Side-chain swaps in an antibody Fv against a DUF3006 protein

The target is a DUF3006 domain-containing protein from Eubacteriales.

Target sequence: MTYIIDRFEGSFAVCEQENGSFITIPRFHLPKEAKEGDCIQYIDNTYTINEDETNARSIRIQEKLNSLWED

Starting antibody Fv: VH: QVQLVQSGAEVKKPGASVKVSCKASGYIGSIYLTHWVRQAPGQGLEWMGRILFDEGKTKYAPRLQDRVTMTRDTSTSTVYMELSSLRSEDTAVYYCARVHHLDLHIAYWGQGTTVTVSS VL: DVVMTQSPLSLPVTLGQPASISCKSSQSLDDSDNYFGLNWFQQRPGQSPRRLIYEVSKRASGVPDRFSGSGSGTDFTLKISRVEAEDVGVYYCMQEGPRSDTFGQGTRLEIK

Predicted structure:
Amino acid sequence: MTYIIDRFEGSFAVCEQENGSFITIPRFHLPKEAKEGDCIQYIDNTYTINEDETNARSIRIQEKLNSLWED
Amino acid sequence: QVQLVQSGAEVKKPGASVKVSCKASGYIGSIYLTHWVRQAPGQGLEWMGRILFDEGKTKYAPRLQDRVTMTRDTSTSTVYMELSSLRSEDTAVYYCARVHHLDLHIAYWGQGTTVTVSS
Amino acid sequence: DVVMTQSPLSLPVTLGQPASISCKSSQSLDDSDNYFGLNWFQQRPGQSPRRLIYEVSKRASGVPDRFSGSGSGTDFTLKISRVEAEDVGVYYCMQEGPRSDTFGQGTRLEIK
């Protein structure tokens, strides 16, 4: 299962699922370093950060953001 | 959850200016990109421009670029759209719309602000 | 600017039947460096628009699976597999480009 952290609300992370719907995950179930925009995978009853996918998504978003101002 | 609340309806005379506000509440996210879109009575949607909140960068529709100005106030999480030299054709509902920070596509819309330009 | 042309502009449909809305762009949107997909919005009577589909085929959160988007190049389609009463409204496609964003003219879906 793959999730993307949309935001934190108190002791919960609001996460987007693969189908685009949102769920909440208790923050203490996530790695302590987890932050907004991280891609999370659930493997062996443990949530871990997929660093490669997180970085790839961040680059893609930044490239789009930069292109919106070109003439 | 992002909510966008716009300022109230306005009645203006031709030649005047109008300034519409759009205030985000709830979670804002790391990227706060807002579009302005208007809709004349019985007509379709017309894109007016976009503003990146953090830097104040703007891009305006070519048709409107000499009359539209978009600004923001970082202390109140509010964006503004000002349209000058109003004409009766500018009578419309004006929407702010914010992107989802994970995809940068328009995802959330304000309730709309009716601007009526009449003599 | 990229012109987006929708057809039909008025679409009367019988409840429970499928509906299909076409959106055509004046130039190809396949260049992913310059264009960021094709979006669809629904505007119910008296309401603000809401996101249905982004990036051609991705369904927004809370949108029923009877809505689907497809297409590439210059030709894009929104389909509703079985129209329900709450689907009444105007549907807009929108392209995102480097110079400006543009909407189609809208398609009014009505129950006949």
């Amino acid at each position: 299962m793959t999730y993307i952290i949309d935001r934190f609300e108190g002791s919960f992370a609001v996460c987007e699922q693969e189908n685009g719907s949102f769920i909440t995950i208790p923050r203490f179930h996530l790695p302590k370093e987890a932050k907004e925009g991280d891609c999370i995978q659930y493997i062996d009853n443990t949530y871990t950060i997929n660093e490669d996918e997180t970085n790839a998504r961040s680059i893609r978003i930044q490239e789009k953001l930069n292109s919106l101002w070109e003439d | 959850q992002v909510q966008l609340v716009q300022s109230g309806a306005e009645v203006k005379k031709p030649g005047a200016s109008v300034k519409v506000s759009c205030k985000a509440s709830g979670y804002i996210g790391s990227i706060y990109l807002t579009h302005w879109v208007r809709q004349a009575p019985g007509q379709g949607l017309e894109w007016m421009g976009r503003i990146l909140f953090d830097e104040g960068k703007t891009k305006y529709a070519p048709r409107l670029q000499d009359r539209v100005t978009m600004t923001r106030d970082t202390s109140t999480s509010t964006v503004y759209m000002e349209l000058s030299s109003l004409r009766s054709e500018d009578t419309a509902v004006y929407y702010c719309a914010r992107v989802h920070h994970l995809d940068l596509h328009i995802a959330y819309w304000g309730q709309g602000t009716t601007v009526t330009v009449s003599s | 600017d990229v012109v987006m042309t929708q057809s039909p502009l008025s679409l009367p449909v019988t409840l429970g039947q499928p509906a299909s809305i076409s959106c055509k762009s004046s130039q190809s949107l396949d260049d992913s460096d310059n264009y960021f997909g094709l979006n669809w919005f629904q505007q119910r009577p008296g309401q603000s628009p809401r996101r249905l589909i982004y990036e051609v085929s991705k369904r927004a959160s809370g949108v029923p699976d009877r809505f689907s988007g497809s297409g590439s190049g210059t030709d894009f389609t929104l389909k509703i597999s079985r129209v329900e009463a709450e689907d009444v409204g105007v549907y807009y496609c929108m392209q995102e480009g480097p110079r400006s964003d543009t909407f189609g003219q809208g398609t009014r879906l009505e129950i006949k």

All structures and outcomes here are computed predictions rather than measurements, and real binding may differ.

Trial 1 makes the swap L:R99F, which is expected to leave the complex about as strong as before. (H: and L: mark the binder's heavy and light chains, target residues have no prefix, and each chain is numbered sequentially.) In CDR-L3, L:Arg99 lies against Asp71 and hydrogen-bonds to its backbone. Phenylalanine gives up that bond but rests on both Glu70 and Asp71, perhaps an even trade. The starting design remains the parent, the best design so far, which only an improvement replaces.

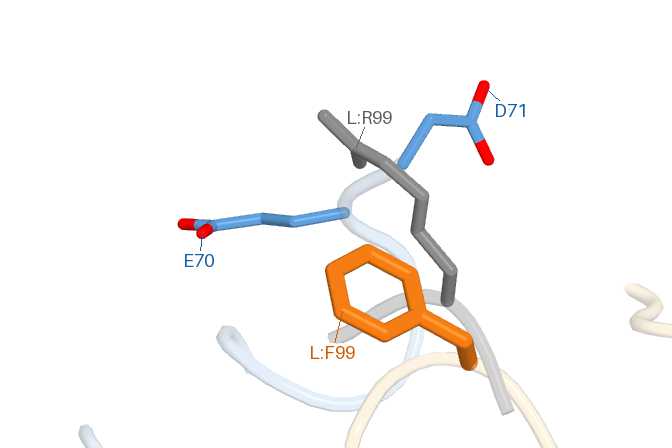
L:R99F is shown with the old side chain in gray, the new one in orange, and target Glu70 and Asp71 in blue. Dashes in these pictures mark polar contacts in a single prediction; the text counts only contacts that most of the models share.

Trial 2 combines H:Y27R and H:L104N, and the predicted verdict is a large loss. In the parent, H:Tyr27 of CDR-H1 only grazes Glu36, while H:Leu104 of CDR-H3 nestles against Ile61, Lys64 and Leu65 on a target helix. The variant cannot be placed reliably on the target. A polar amide probably suits that greasy patch poorly, although either swap could be responsible.

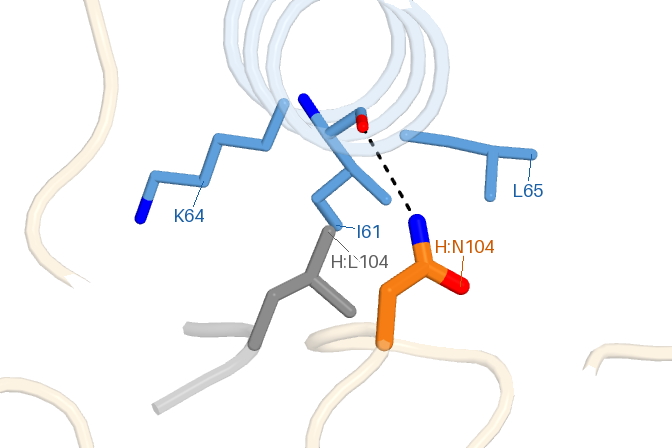
H:L104N is shown with target Ile61, Lys64 and Leu65.

In trial 3, the sequence containing H:L104I and L:R59G is predicted to bind about as tightly as the parent. Isoleucine keeps the packing on Ile61, Lys64 and Leu65, though the backbone hydrogen bond to Lys64 goes, as do the contacts of H:Leu52 with Leu65 and H:Lys59 with Glu70. Neither residue at L:59, in CDR-L2, steadily reaches the target. A hydrophobic side chain of similar size seems tolerable at H:104, but the parent stays.

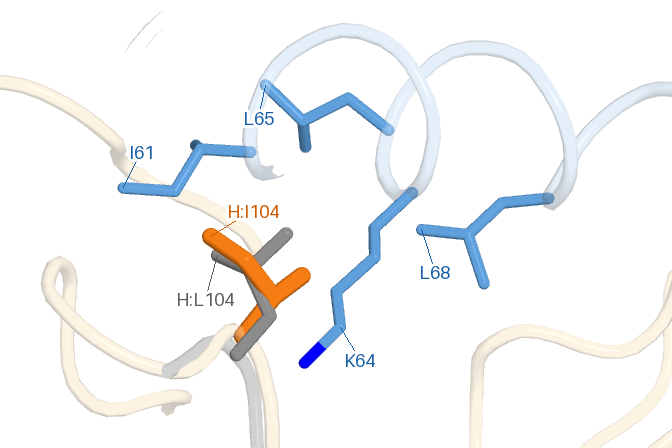
H:L104I is shown with target Ile61, Lys64, Leu65 and Leu68.

In trial 4, variant H:R50W is modelled as a poorer binder. H:Arg50, in CDR-H2, lies along Leu68 and Trp69 and donates a hydrogen bond to the Leu68 backbone. With tryptophan, no dependable binding arrangement emerges. A rigid, bulky ring probably cannot reproduce arginine's combination of a flexible stem and a polar tip.

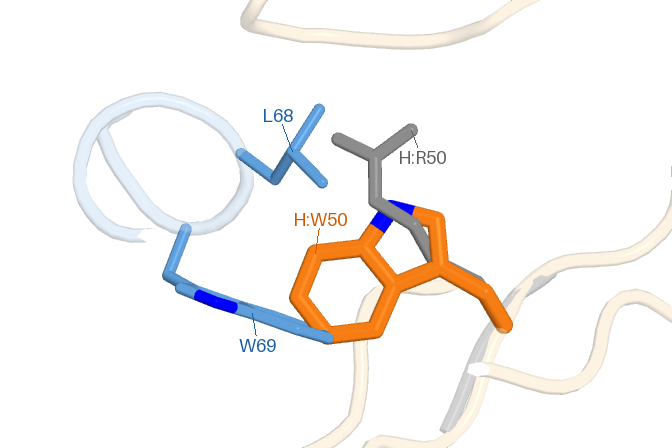
H:R50W is laid onto the parent's pose beside target Leu68 and Trp69.

Trial 5 pairs H:I31R with L:S61N, and the predicted strength of binding shrinks. H:Ile31 of CDR-H1 sits against Leu65, which arginine hardly reaches, and H:Lys59 loses its bond to the Glu70 backbone. In CDR-L2, L:61 touches Phe22 as either serine or asparagine. Lost hydrophobic packing at H:31 is the likelier cause, though it is not tested alone.

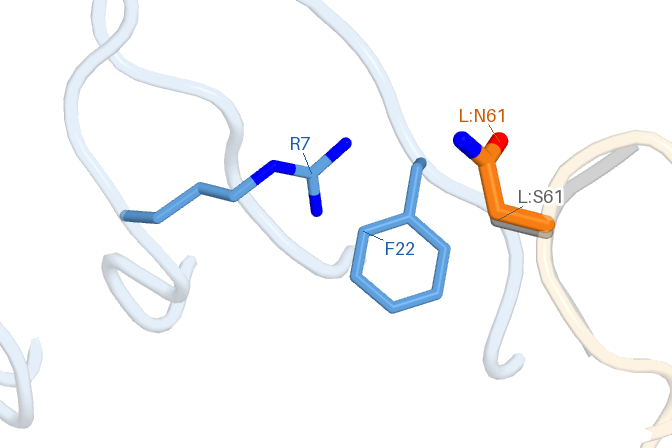
L:S61N is shown near target Arg7 and Phe22, with the old binder laid onto the new pose.

Trial 6 introduces H:G29P and L:E96D, which together appear to boost predicted binding. Proline in CDR-H1 only brushes Glu36, as glycine does. The shorter aspartate in CDR-L3 loses the salt bridge to Lys64, and H:Leu102 loses its backbone bond to Arg57, so these contacts do not explain the gain. Proline may steady its loop, since nearby H:Tyr27 and H:Ser30 hydrogen-bond to Glu36 in this design, but neither swap can be credited alone. Both are carried forward in the new parent.

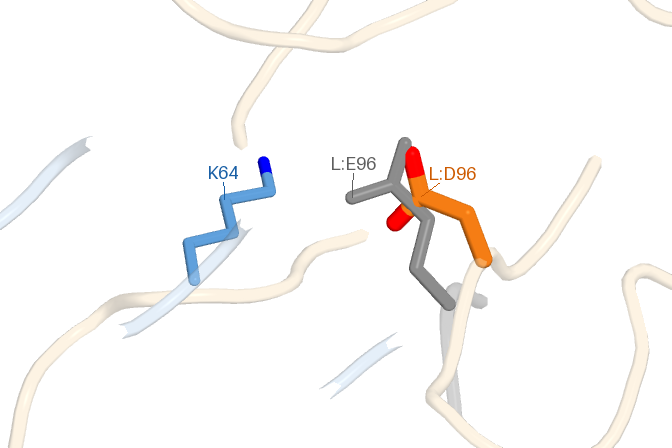
L:E96D is shown with target Lys64.

Trial 7 makes H:L33Y and H:D103S, a pair expected to weaken the complex. In CDR-H1, tyrosine extends leucine's contact with Trp69 to Leu65 and Leu68. In CDR-H3, aspartate skims Ile61 and Lys64, and serine skims only Lys64. L:Tyr54 gains a hydrogen bond to Glu16, but H:Ser30 loses its bonding to Glu36. Extra packing in one place may come at the cost of fit in another.

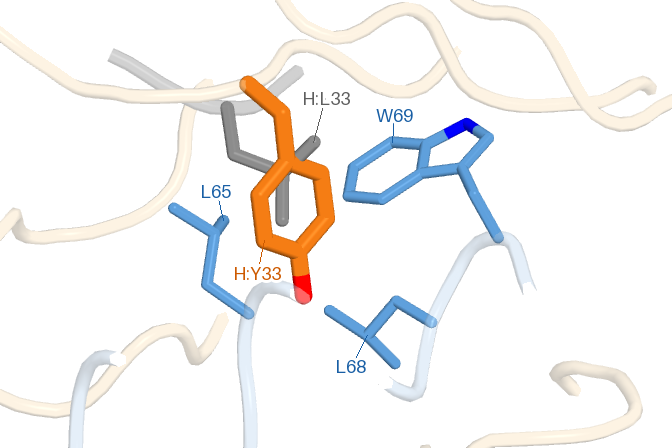
H:L33Y is shown with target Leu65, Leu68 and Trp69.

Trial 8 combines H:Y27V and H:L104Y, and the computed verdict is a large loss. The swaps remove a tyrosine that leans on Arg7 and bonds to Glu36, and put a large ring where leucine fits against the helix. No trustworthy pose results. Crowding at H:104 is a plausible cause, as is the loss of H:Tyr27, and this trial cannot separate them.

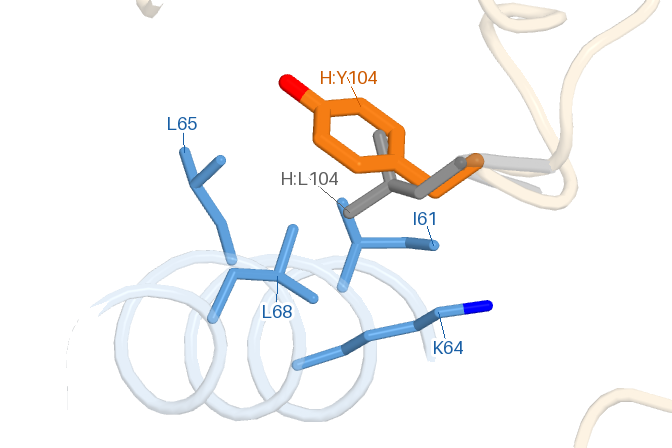
H:L104Y is laid onto the parent's pose beside target Ile61, Lys64, Leu65 and Leu68.

In trial 9, the sequence containing H:R50S and L:Y35D is predicted to bind more loosely. Serine loses arginine's hold on Leu68 and scarcely meets Trp69, although H:Lys59 picks up a bond to the Leu68 backbone. Neither residue at L:35, in CDR-L1, makes a lasting contact, but neighbouring L:Phe36 comes away from Lys64 and Leu68. Together with trial 4, this suggests that arginine is hard to replace at H:50, though the aspartate may share the blame.

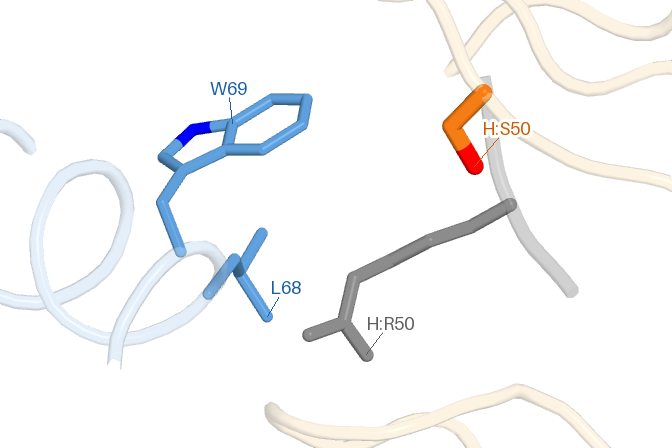
H:R50S is shown with target Leu68 and Trp69.

In trial 10, the variant with H:L52Y and H:H101F is modelled as a compromised binder. Tyrosine in CDR-H2 keeps leucine's contacts with Leu65 and Trp69. H:His101 of CDR-H3 hydrogen-bonds to Glu36 and the Asp6 backbone, which a phenyl ring cannot do. The binder shifts, with phenylalanine lying against Ile4 and Glu16 and bonding through its backbone to Arg57, while H:Tyr27 and H:Ser30 lose their bonds to Glu36. Histidine may therefore help to hold this polar region in register.

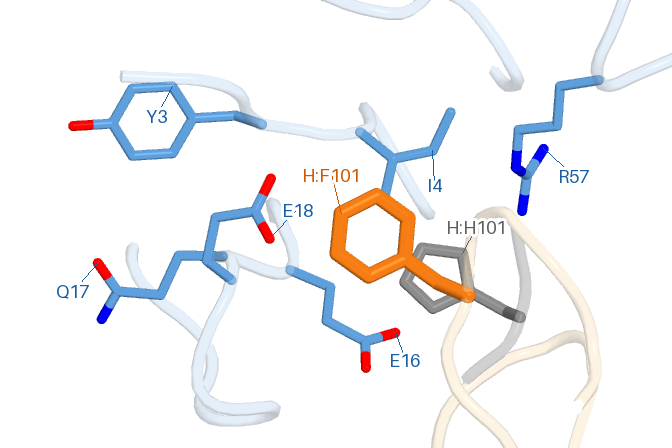
H:H101F is shown near target Ile4, Glu16 and Arg57, with the old binder laid onto the new pose.

Trial 11 pairs L:N34G with L:Y35F, and the predicted strength of binding holds about level. Neither CDR-L1 position engages the target steadily in the parent. Now the glycine backbone bonds to Arg60, while phenylalanine covers Arg60, Glu63 and Lys64 and makes a backbone bond to Lys64. It is unclear why these added contacts bring no gain, and the parent is kept.

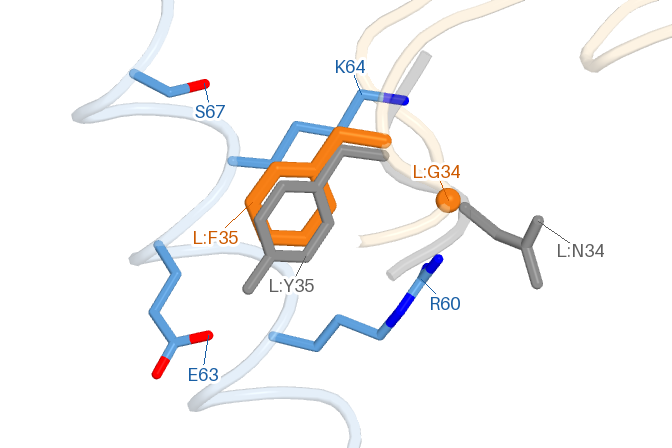
L:N34G and L:Y35F are shown with target Arg60, Glu63, Lys64 and Ser67.

Trial 12 introduces H:L33W and H:L104I, which appear to compromise predicted binding. The binder moves, and tryptophan meets Ile61, Lys64 and Leu65 instead of leucine's partner Trp69. Isoleucine trades Leu65 for Arg57, H:Ile31 leaves Leu65, and H:Ser30 stops bonding to Glu36. Because H:L104I is tolerated in trial 3, albeit in an earlier parent, suspicion falls on the bulk of tryptophan.

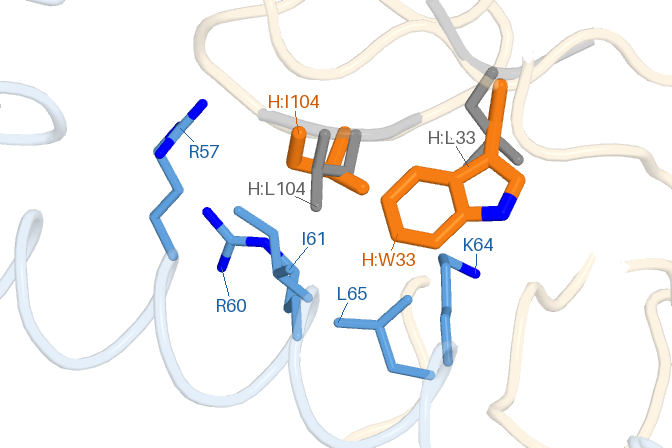
H:L33W and H:L104I are shown near target Arg57, Arg60, Ile61, Lys64 and Leu65, with the old binder laid onto the new pose.

Trial 13 makes L:Y35W and L:Y54S, which are expected to leave the strength of the complex essentially unchanged. Tryptophan gains contact with Arg60 and Lys64, while L:Phe36 loses Leu68. Serine at framework position L:54 gives up a faint contact with Glu16, which forms a salt bridge with L:Lys58. The gains and losses may cancel, and neither swap is kept.

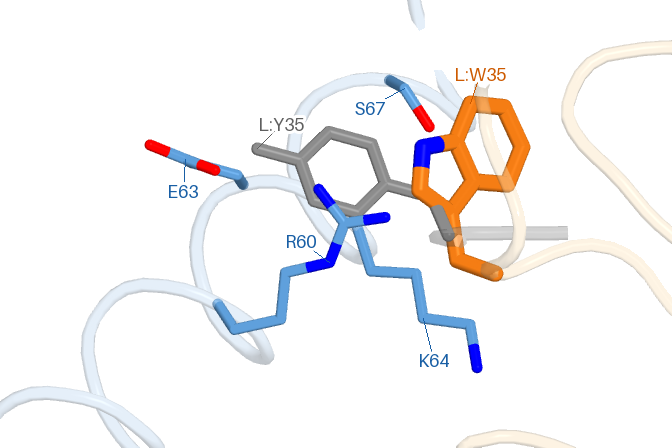
L:Y35W is shown with target Arg60, Glu63, Lys64 and Ser67.

Trial 14 tests H:H101E alone, and the predicted verdict is a loss. In place of histidine's hydrogen bonds to Asp6 and Glu36, glutamate puts a negative charge close to Glu36. H:Tyr27 and H:Ser30 also lose their bonds to that residue. Repulsion at this acidic patch is the likely reason, with effects that spread to the neighbouring loop.

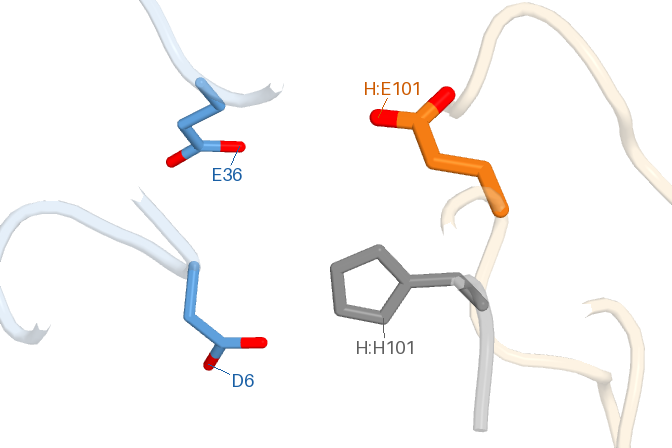
H:H101E is shown with target Asp6 and Glu36.

In trial 15, the sequence containing H:H105T is predicted to bind more tightly. Histidine and threonine at this CDR-H3 position both make only glancing contact with Lys64, so direct contacts do not explain the result. The smaller, branched residue may let nearby loops settle differently: in this design L:Tyr35 lies on the target helix and the L:Asn34 backbone bonds to Arg60. The variant becomes the parent.

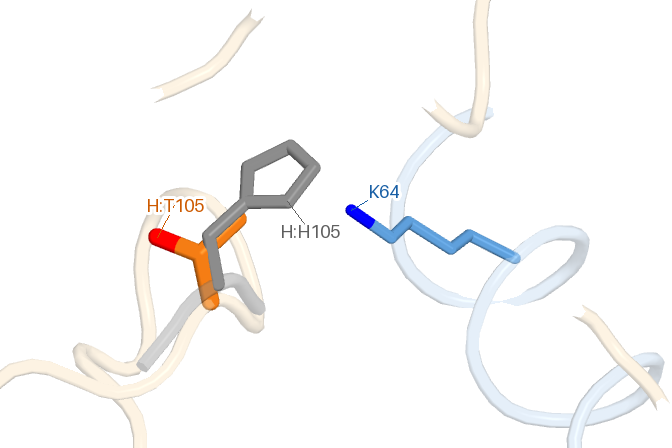
H:H105T is shown with target Lys64.

In trial 16, the variant with H:H100N and L:Y35R is modelled as roughly equivalent to the parent. Asparagine in CDR-H3 loses histidine's hydrogen bond to Asp6. Arginine keeps tyrosine's packing on Glu63 and Lys64 and its backbone bond to Lys64, but drops the Arg60 contact and the bond to Glu63, and L:Asn34 also releases Arg60. A restored backbone bond from H:Leu102 to Arg57 and a salt bridge from L:Asp96 to Lys64 may compensate. The parent stays.

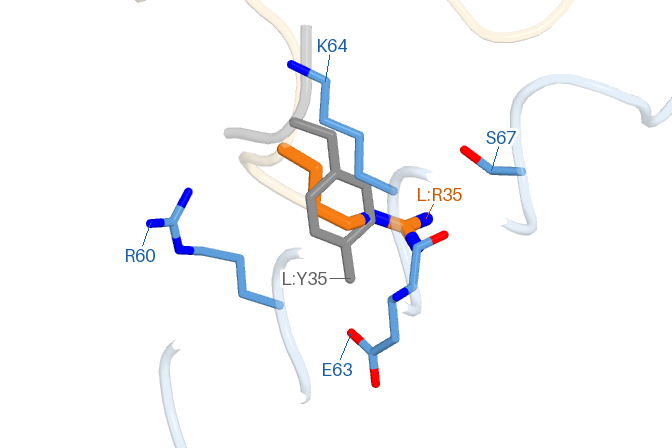
L:Y35R is shown with target Arg60, Glu63, Lys64 and Ser67.

Trial 17 pairs H:Y32Q with L:Y35F, and the predicted strength of binding grows. Neither residue at H:32, in CDR-H1, has a stable target contact. Phenylalanine keeps tyrosine's packing and backbone bond on the helix but lacks the hydroxyl to bond with Glu63. Meanwhile Glu36 gains packing from H:Tyr27 and loses its hydrogen bond with H:His101. These contacts offer no clear explanation. Since L:Y35F brings no gain in trial 11, the benefit may come from H:Y32Q or depend on the surrounding sequence. Both swaps are kept.

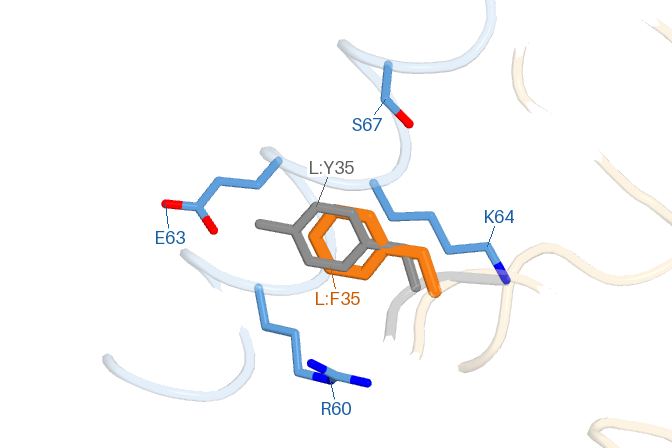
L:Y35F is shown with target Arg60, Glu63, Lys64 and Ser67.

The best design overall is that of trial 17, carrying H:G29P, H:Y32Q, H:H105T, L:Y35F and L:E96D. It is predicted to bind far better than the starting design, with moderate confidence in the modelled interface.

Final sequence: VH: QVQLVQSGAEVKKPGASVKVSCKASGYIPSIQLTHWVRQAPGQGLEWMGRILFDEGKTKYAPRLQDRVTMTRDTSTSTVYMELSSLRSEDTAVYYCARVHHLDLTIAYWGQGTTVTVSS VL: DVVMTQSPLSLPVTLGQPASISCKSSQSLDDSDNFFGLNWFQQRPGQSPRRLIYEVSKRASGVPDRFSGSGSGTDFTLKISRVEAEDVGVYYCMQDGPRSDTFGQGTRLEIK

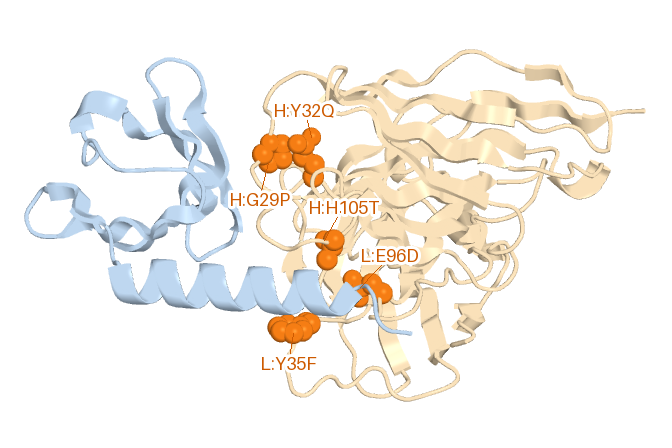
The final complex is shown with the target in pale blue, the binder in pale orange, and side chains that differ from the start as orange spheres.

The predictions favor a binder that covers the target's Ile61, Leu65, Leu68 and Trp69 with medium-sized hydrophobic side chains: H:Ile31, H:Leu33, H:Leu52, and leucine or possibly isoleucine at H:104. Alongside them they favor H:Arg50, which both packs and bonds to the Leu68 backbone. The aromatic rings of L:Phe35 and L:Phe36 cover the adjoining helix surface around Lys64, although L:35 appears to tolerate several large side chains. At the acidic patch of Asp6 and Glu36, the favored residues are hydrogen-bond partners, notably H:His101, supported by H:Tyr27, H:Ser30 and H:His100.

The clearest things to avoid are tryptophan at H:50 and a negative charge at H:101. Paired swaps also argue, less directly, against serine at H:50, arginine at H:31, large rings at H:33, phenylalanine at H:101, and asparagine or tyrosine at H:104 along with the loss of H:Tyr27. The predicted gains come from preserving the central contacts and adjusting the loop residues around them, with threonine at H:105 the only improvement traced to a single swap.